The target is a cytosolic protein from Borrelia, or possibly one domain of it. Its binding site centres on an exposed β-strand edge, with a hydrophobic patch alongside and charged residues around the rim.

Target sequence: MKFIEEFLHTLKKDLNHYLFVNKFATTQIYYKSEIPTCTTLELPVVVFALKGLGEVVLRCQSYSFAISLDFLVYTECTEHKPTIGLEIATLIVNFLVVNYSLQSFSIDDSQILEDDDKDTQMVTIIRSTLGIRINSGDLGLLCPKKEKVNG

The starting design, a 68-residue minibinder: SLPPGAEPLPAGKIVFFNFDEPLEKVIKEFIKLAKKYGLEVDEKELEGVDEKEFLKIAYRAVKEYRRR

Backbone model:
Amino acid sequence: MKFIEEFLHTLKKDLNHYLFVNKFATTQIYYKSEIPTCTTLELPVVVFALKGLGEVVLRCQSYSFAISLDFLVYTECTEHKPTIGLEIATLIVNFLVVNYSLQSFSIDDSQILEDDDKDTQMVTIIRSTLGIRINSGDLGLLCPKKEKVNG
Amino acid sequence: SLPPGAEPLPAGKIVFFNFDEPLEKVIKEFIKLAKKYGLEVDEKELEGVDEKEFLKIAYRAVKEYRRR
């Protein structure tokens, strides 16, 4: 569905701006499919992905459904900023609360390299579900007579 | 120092794996990355492994590289 691609593109752009103005200007943001199968990424980085679509409710004027997104926040933690991943994750959640209909979320974190006495690289995972409503006019297919009413 | 022809693996980066791809493809691409940066990886050790075992081997190779 082309709407989903446009939604994810817009979310990426707006989240990038939100992190920029909230002191994380150097944080890179990728949709997962943009990234090669195996590569290196600069830290800090946010990788997000569509995990699924919920039940779709069809009405003559709109579609309503849920969209599940995971955000993976990769960071290098220091003694001065041991919780930098959680800080970025909190900003992502705030962004979703303010700009979308956030239905549920969870946050987990873990070290990326186990058994390291000096490795501070962490991944913080946000699993979220957003409510989405699309007016039929935005698709151009479901209300063919709507645009003739006002000229 | 690095062997002639090898590229340095930049400090402060992660090695990212996209497991939406089949594991066999992820392993093949990791082997290419390992050769590019001069990571020491025993390709026989990667035969028949699952995702968890692969990650353990791959990150160990990255950890050993960074300690040089």

All structures here are predicted, and each verdict on binding is computed from the modelled interface rather than measured.

At the start, the binder's first strand pairs with the target backbone from Thr37 to Leu41. Its first helix lies over target Thr37 to Thr40, and its second helix reaches the acidic loop around target Asp115. Each variant is made from and compared with the template, the best design up to that point. All mutations are in the binder.

Tyr59Arg leaves the design about as likely to bind as before, by the model. The tyrosine, in the second helix, rests against target Leu113, whereas arginine finds no lasting partner. Binder Lys13 and Lys63 also give up contacts, while Ala6 and Pro8 gain some, which may offset the loss. The starting design remains the template.

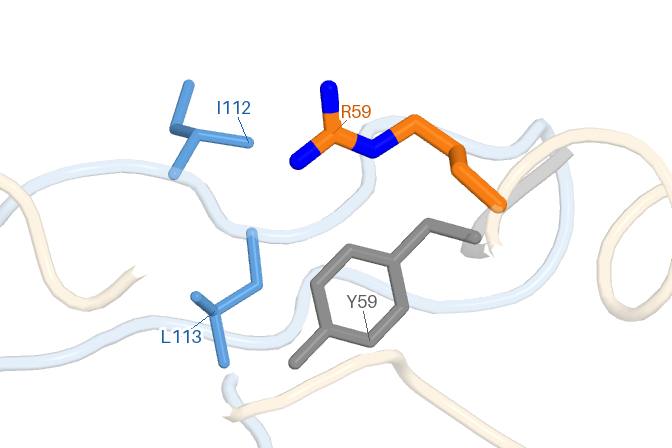
Tyr59Arg beside target Ile112 and Leu113, with the old side chain in gray, the new one in orange and target residues in blue. In every panel, a dashed line is a polar contact in that particular model; the text goes by what most predictions agree on, which may be fewer bonds.

Phe16Ile makes binding less likely in the model. From the first strand, phenylalanine reaches target Ile35, Leu41, Val47 and Tyr74. Isoleucine keeps the backbone hydrogen bond with target Thr39, but of that hydrophobic patch it touches only Leu41. The shorter, branched side chain apparently cannot cover the surface that the ring spans, and Phe16 stays.

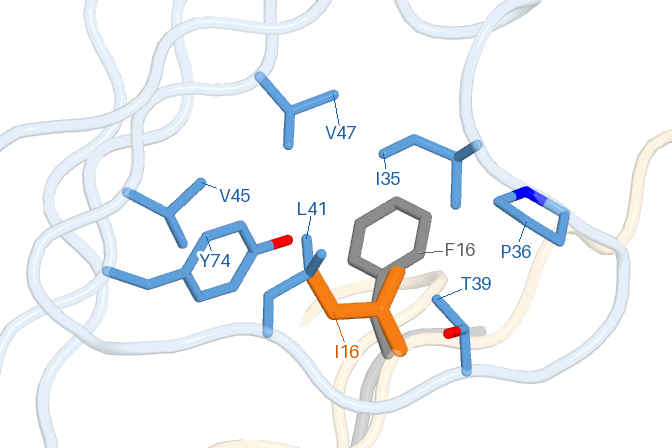
Phe16Ile among target residues including Ile35, Leu41, Val47 and Tyr74.

With Phe30Ile, the model finds the design far less likely to bind. Phe30 extends from the first helix onto target Cys38, and the variant cannot be placed reliably on the target. The ring may also brace the helix against the binder's own strand, which would help explain so large a drop.

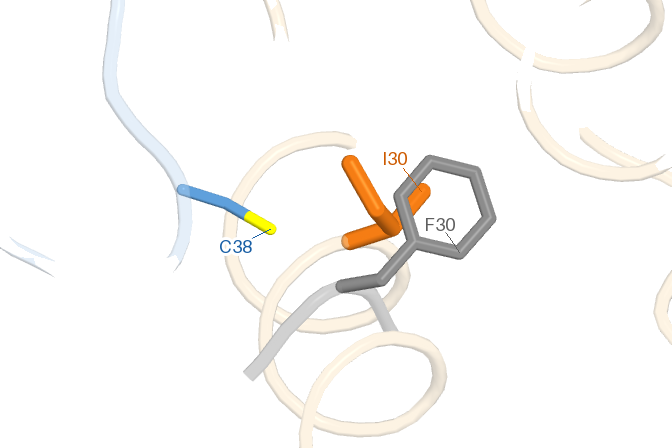
Phe30Ile next to target Cys38.

Val15Leu lowers the predicted likelihood of binding. This first-strand valine only grazes target Cys38, Thr39 and Thr40, and leucine makes similarly faint contact with the threonines. Elsewhere, binder Ile14 gains contact with target Gln121, while Lys63 loses contacts with the acidic loop. The local contacts explain little, though leucine's lower preference for β-strands may contribute.

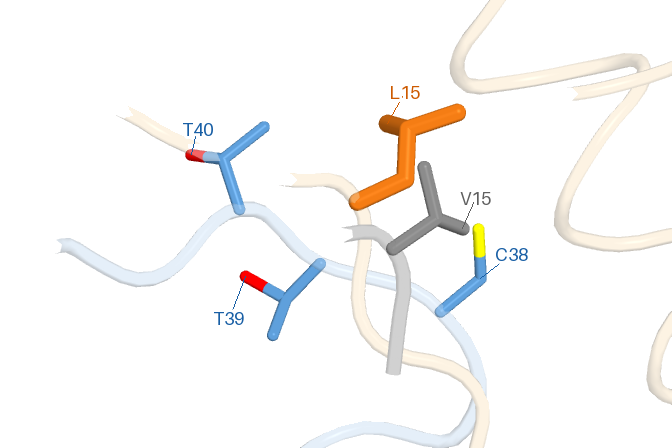
Val15Leu opposite target Cys38, Thr39 and Thr40.

Val15His is far less likely to bind, by the model. Valine's light contact gives way to a complex too uncertain to interpret. A bulky, polar ring plausibly fits poorly where a compact hydrophobic residue supports the pairing strand.

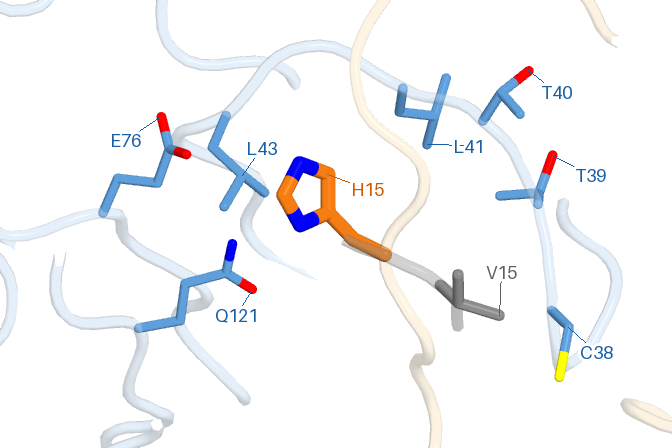
Val15His with target Cys38 to Leu41, Leu43, Glu76 and Gln121.

Glu29Leu gives a design that the model considers less likely to bind. The glutamate lies in the first helix against target Thr37, and with leucine no dependable binding geometry emerges. A polar side chain may suit the threonine's surroundings better, but there are no new contacts to check that against.

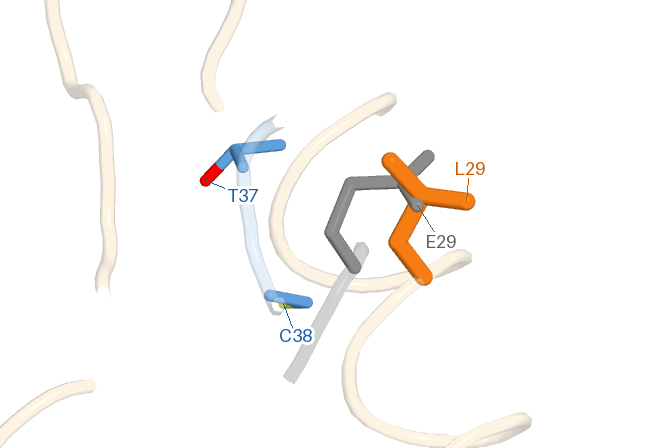
Glu29Leu near target Thr37 and Cys38.

For Val15Asn, predicted binding becomes far less likely. Valine hardly touches the target, yet the model cannot settle on a placement for this variant. Asparagine is close to valine in size, but polar and a poor strand former. Taken with leucine and histidine, it suggests that position 15 needs hydrophobicity and benefits from β-branching.

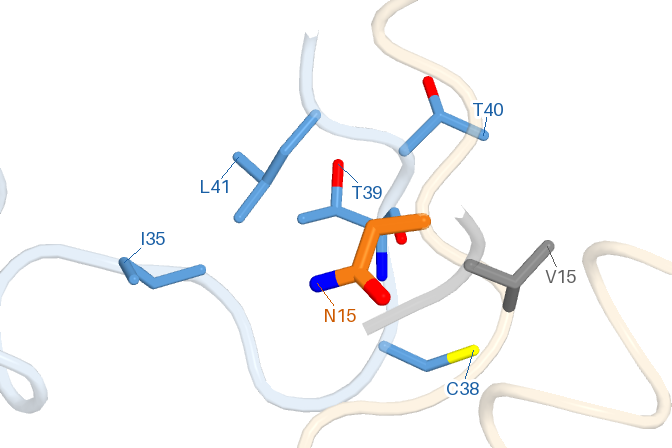
Val15Asn, superimposed on the template's pose, with target Ile35 and Cys38 to Leu41.

Gly12Arg makes the design more likely to bind, by the model. Glycine, in the loop leading into the first strand, only brushes target Leu43 and Glu76. Arginine forms a backbone-to-backbone hydrogen bond with that leucine, extending the strand pairing. Binder Tyr37 also gains a hydrogen bond to target Thr40, although Lys13 and Lys63 lose some contact. Since the new bond at position 12 uses the main chain, the benefit may come from replacing a flexible glycine more than from adding charge. This variant becomes the template.

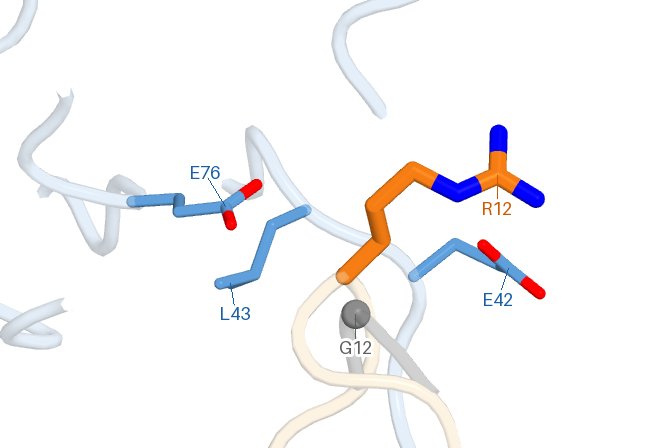
Gly12Arg beside target Glu42, Leu43 and Glu76.

Lys13Met/Glu21Asp raises the modelled likelihood of binding. In the strand, methionine keeps lysine's contacts with target Thr40, Glu42 and Gln121 and adds Leu41. In the following loop, the shorter aspartate hydrogen bonds to target Thr37, which glutamate only leaned against. Nearby, binder Asn18 gains hydrogen bonds to the backbone of target Lys32 and Ile35, and binder Lys25 meets target Thr37. The loop seems better seated, but neither mutation is tested alone, so neither can take the credit. Both are carried forward.

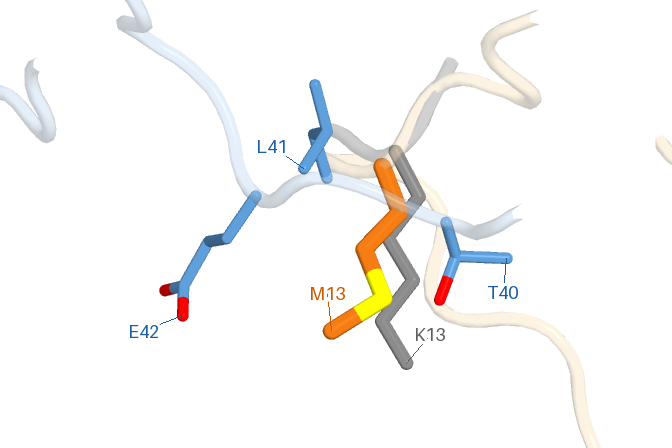
Lys13Met against target Thr40, Leu41 and Glu42.

Met13Ser is more likely to bind than its template, according to the model. Serine retains the backbone hydrogen bond to target Gln121 but gives up methionine's packing against target Thr40, Leu41 and Glu42. Binder Ile14 also loses touch with that glutamine. These losses do not explain the gain, though they suggest that side-chain packing at position 13 is dispensable. Ser13 joins Arg12 and Asp21 in the template.

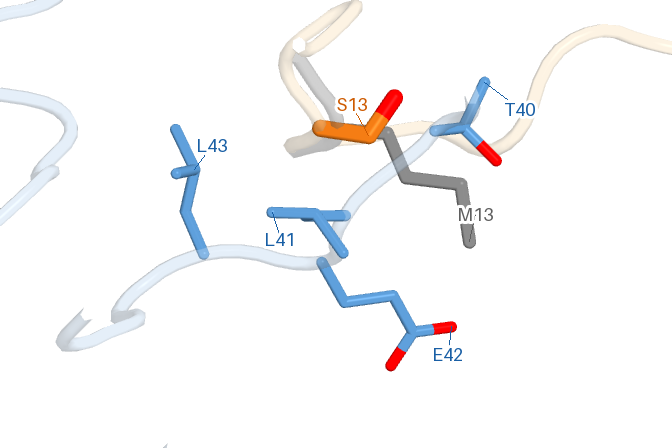
Met13Ser alongside target Thr40 to Leu43.

The model rates Val26Gln as less likely to bind. Valine in the first helix sits against target Thr37, and glutamine keeps that contact while adding a hydrogen bond. However, binder Asp21 loses its hold on the same threonine, and the backbone bonding around binder Phe16 and Asn18 rearranges. Glutamine appears to compete for a partner that the loop already satisfies.

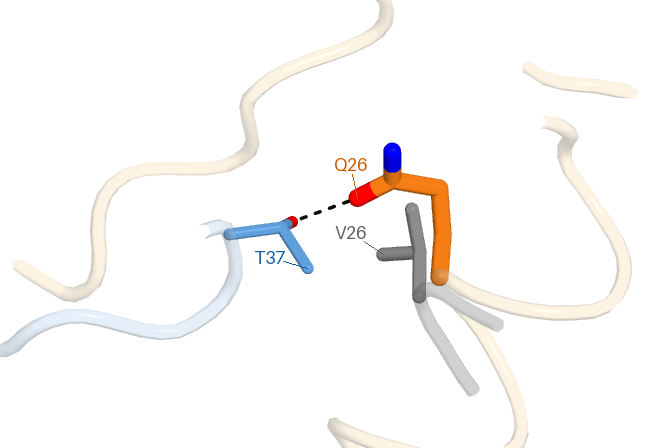
Val26Gln next to target Thr37.

Leu33Pro/Tyr37His reduces the predicted chance of binding. In the template these first-helix residues cover the target strand, leucine over Cys38 and Thr39 and tyrosine over Thr40. Neither replacement keeps a steady contact, and new salt bridges from the second helix to target Asp115, Asp116 and Asp119 do not make up the difference. Proline may also distort the helix, but the effects of the mutations cannot be separated.

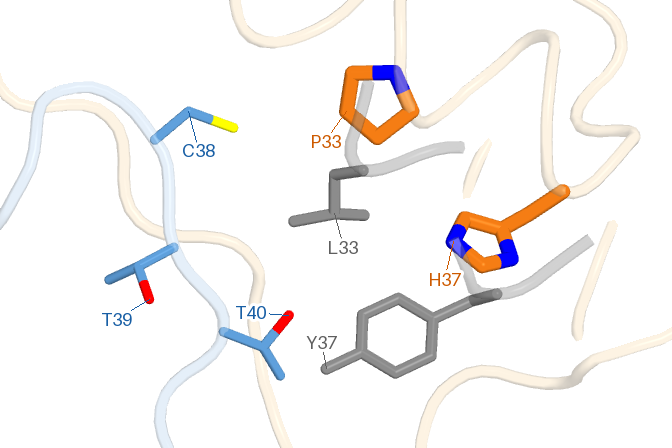
Leu33Pro/Tyr37His over target Cys38, Thr39 and Thr40.

With Ile14Ser/Phe16His, binding is far less likely in the model. Ile14 normally lies against target Leu43 and Tyr74, while Phe16 covers the adjoining hydrophobic patch. The variant has no trustworthy position on the target. Making both side chains polar probably removes the strand's hydrophobic anchor, although the share due to each is unknown.

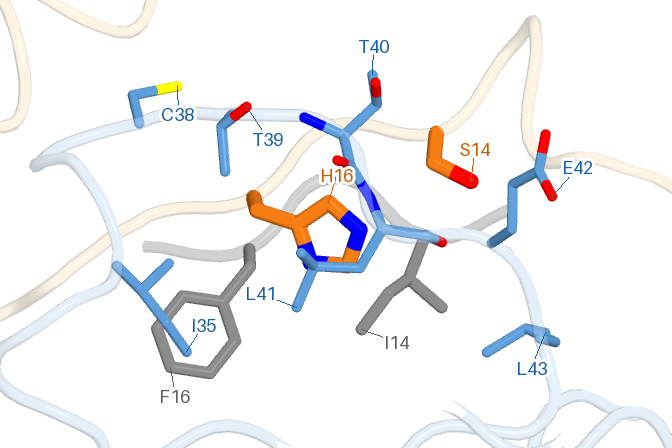
Ile14Ser/Phe16His, superimposed on the template's pose, with target Ile35 and Cys38 to Leu43.

Ser13Leu/Ile14Val comes out of the model far less likely to bind. Leucine adds packing against target Thr40 and Glu42 in place of serine's backbone bond to target Gln121. Valine preserves the strand pairing and touches target Leu41, Leu43 and Gln121, but no longer reaches Tyr74. Losing that aromatic contact, adding bulk at position 13, or both could be responsible. A new salt bridge from binder Arg12 to target Glu42 does not rescue the variant.

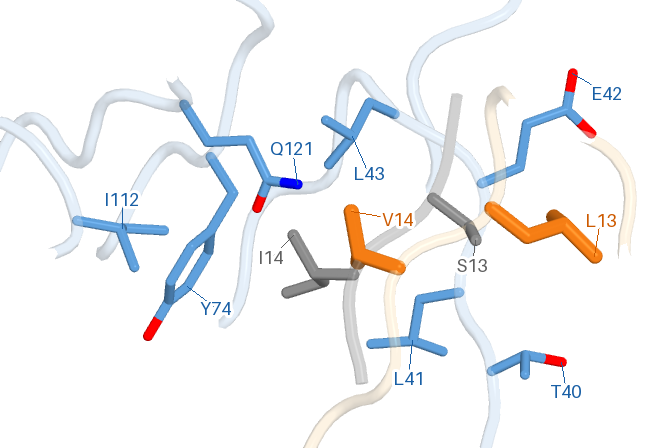
Ser13Leu/Ile14Val with target Thr40 to Leu43, Tyr74, Ile112 and Gln121.

Ser13Pro sharply lowers the likelihood of binding, by the model. The backbone hydrogen bond to target Gln121 disappears, leaving proline only skimming the surface. The whole binder shifts, and its Tyr37 comes off target Thr40. Proline lacks an amide hydrogen and restricts the backbone, so it probably disrupts the strand geometry that serine, methionine and lysine all allow.

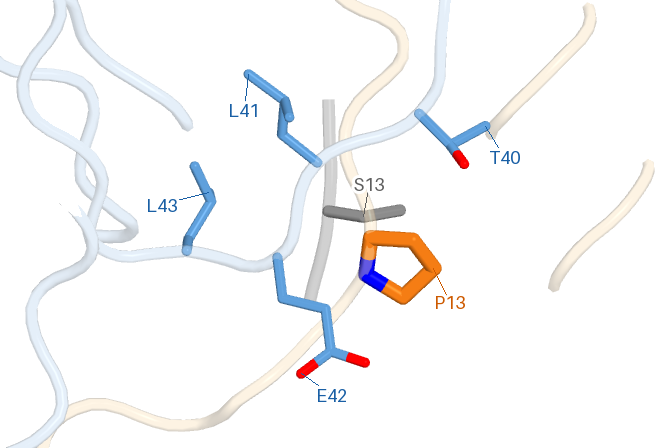
Ser13Pro alongside target Thr40 to Leu43.

Tyr59Leu leaves the predicted likelihood of binding essentially unchanged. In this template the tyrosine rests on target Ile112, and leucine does the same. Together with the earlier arginine variant, this suggests a tolerant position at the edge of the interface. The template keeps tyrosine.

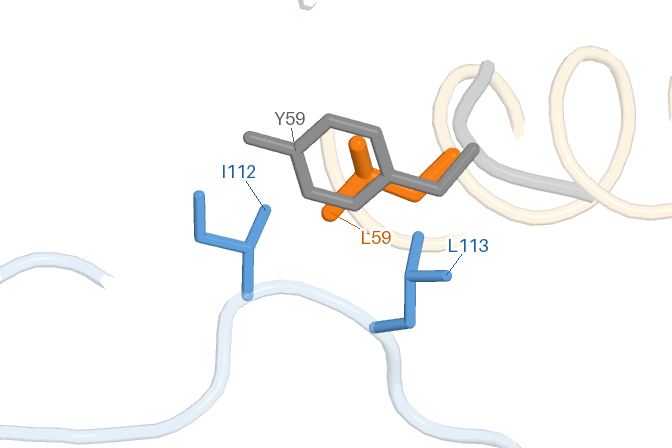
Tyr59Leu beside target Ile112 and Leu113.

Asn18Glu is less likely to bind, as the model has it. Glutamate keeps this loop position's backbone pairing with target Thr37 and forms a salt bridge with target Lys32. It loses asparagine's hydrogen bonds to the backbone of target Lys32 and Ile35. An amide can donate hydrogen bonds to backbone carbonyls and a carboxylate cannot, and those bonds seem to be worth more here than the charge pair.

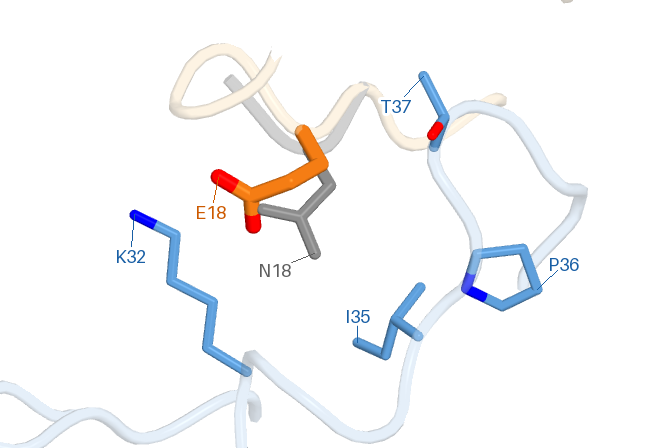
Asn18Glu among target Lys32, Ile35, Pro36 and Thr37.

The best design overall is the template established by Met13Ser. It differs from the start by Gly12Arg/Lys13Ser/Glu21Asp and is far more likely to bind, by the model.

Final sequence: SLPPGAEPLPARSIVFFNFDDPLEKVIKEFIKLAKKYGLEVDEKELEGVDEKEFLKIAYRAVKEYRRR

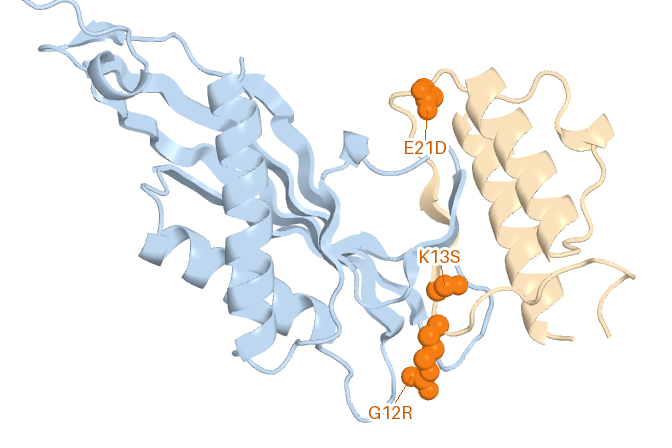
The final complex, with the target in pale blue, the binder in pale orange and the side chains that differ from the start as orange spheres.

The predictions favor a binder that pairs a strand along the target's exposed edge, with backbone bonds from binder positions 12, 14, 16 and 18 to target Leu43, Leu41, Thr39 and Thr37, respectively. Along that stretch they prefer arginine to glycine at 12, a small serine at 13 and a compact, hydrophobic valine at 15. Isoleucine at 14 and a phenylalanine ring at 16 cover the hydrophobic patch around target Tyr74.

In the following loop, the favored design uses the Asn18 amide to bond to the target backbone and Asp21 to bond to target Thr37, though the aspartate is never tested alone. Binder Asp20, never varied, pairs with target Lys32. The first helix supplies large side chains at Phe30, Leu33 and Tyr37 over target Cys38 to Thr40, with Val26 and Glu29 beside target Thr37. Binder position 59 tolerates both replacements tried.

By these predictions, the things to avoid are proline in the pairing strand and probably in the first helix, polar residues across positions 14 to 16, and smaller side chains in place of the rings at 16 and 30. New salt bridges or hydrogen bonds are also a poor trade when they come at the cost of existing backbone bonds or hydrophobic packing.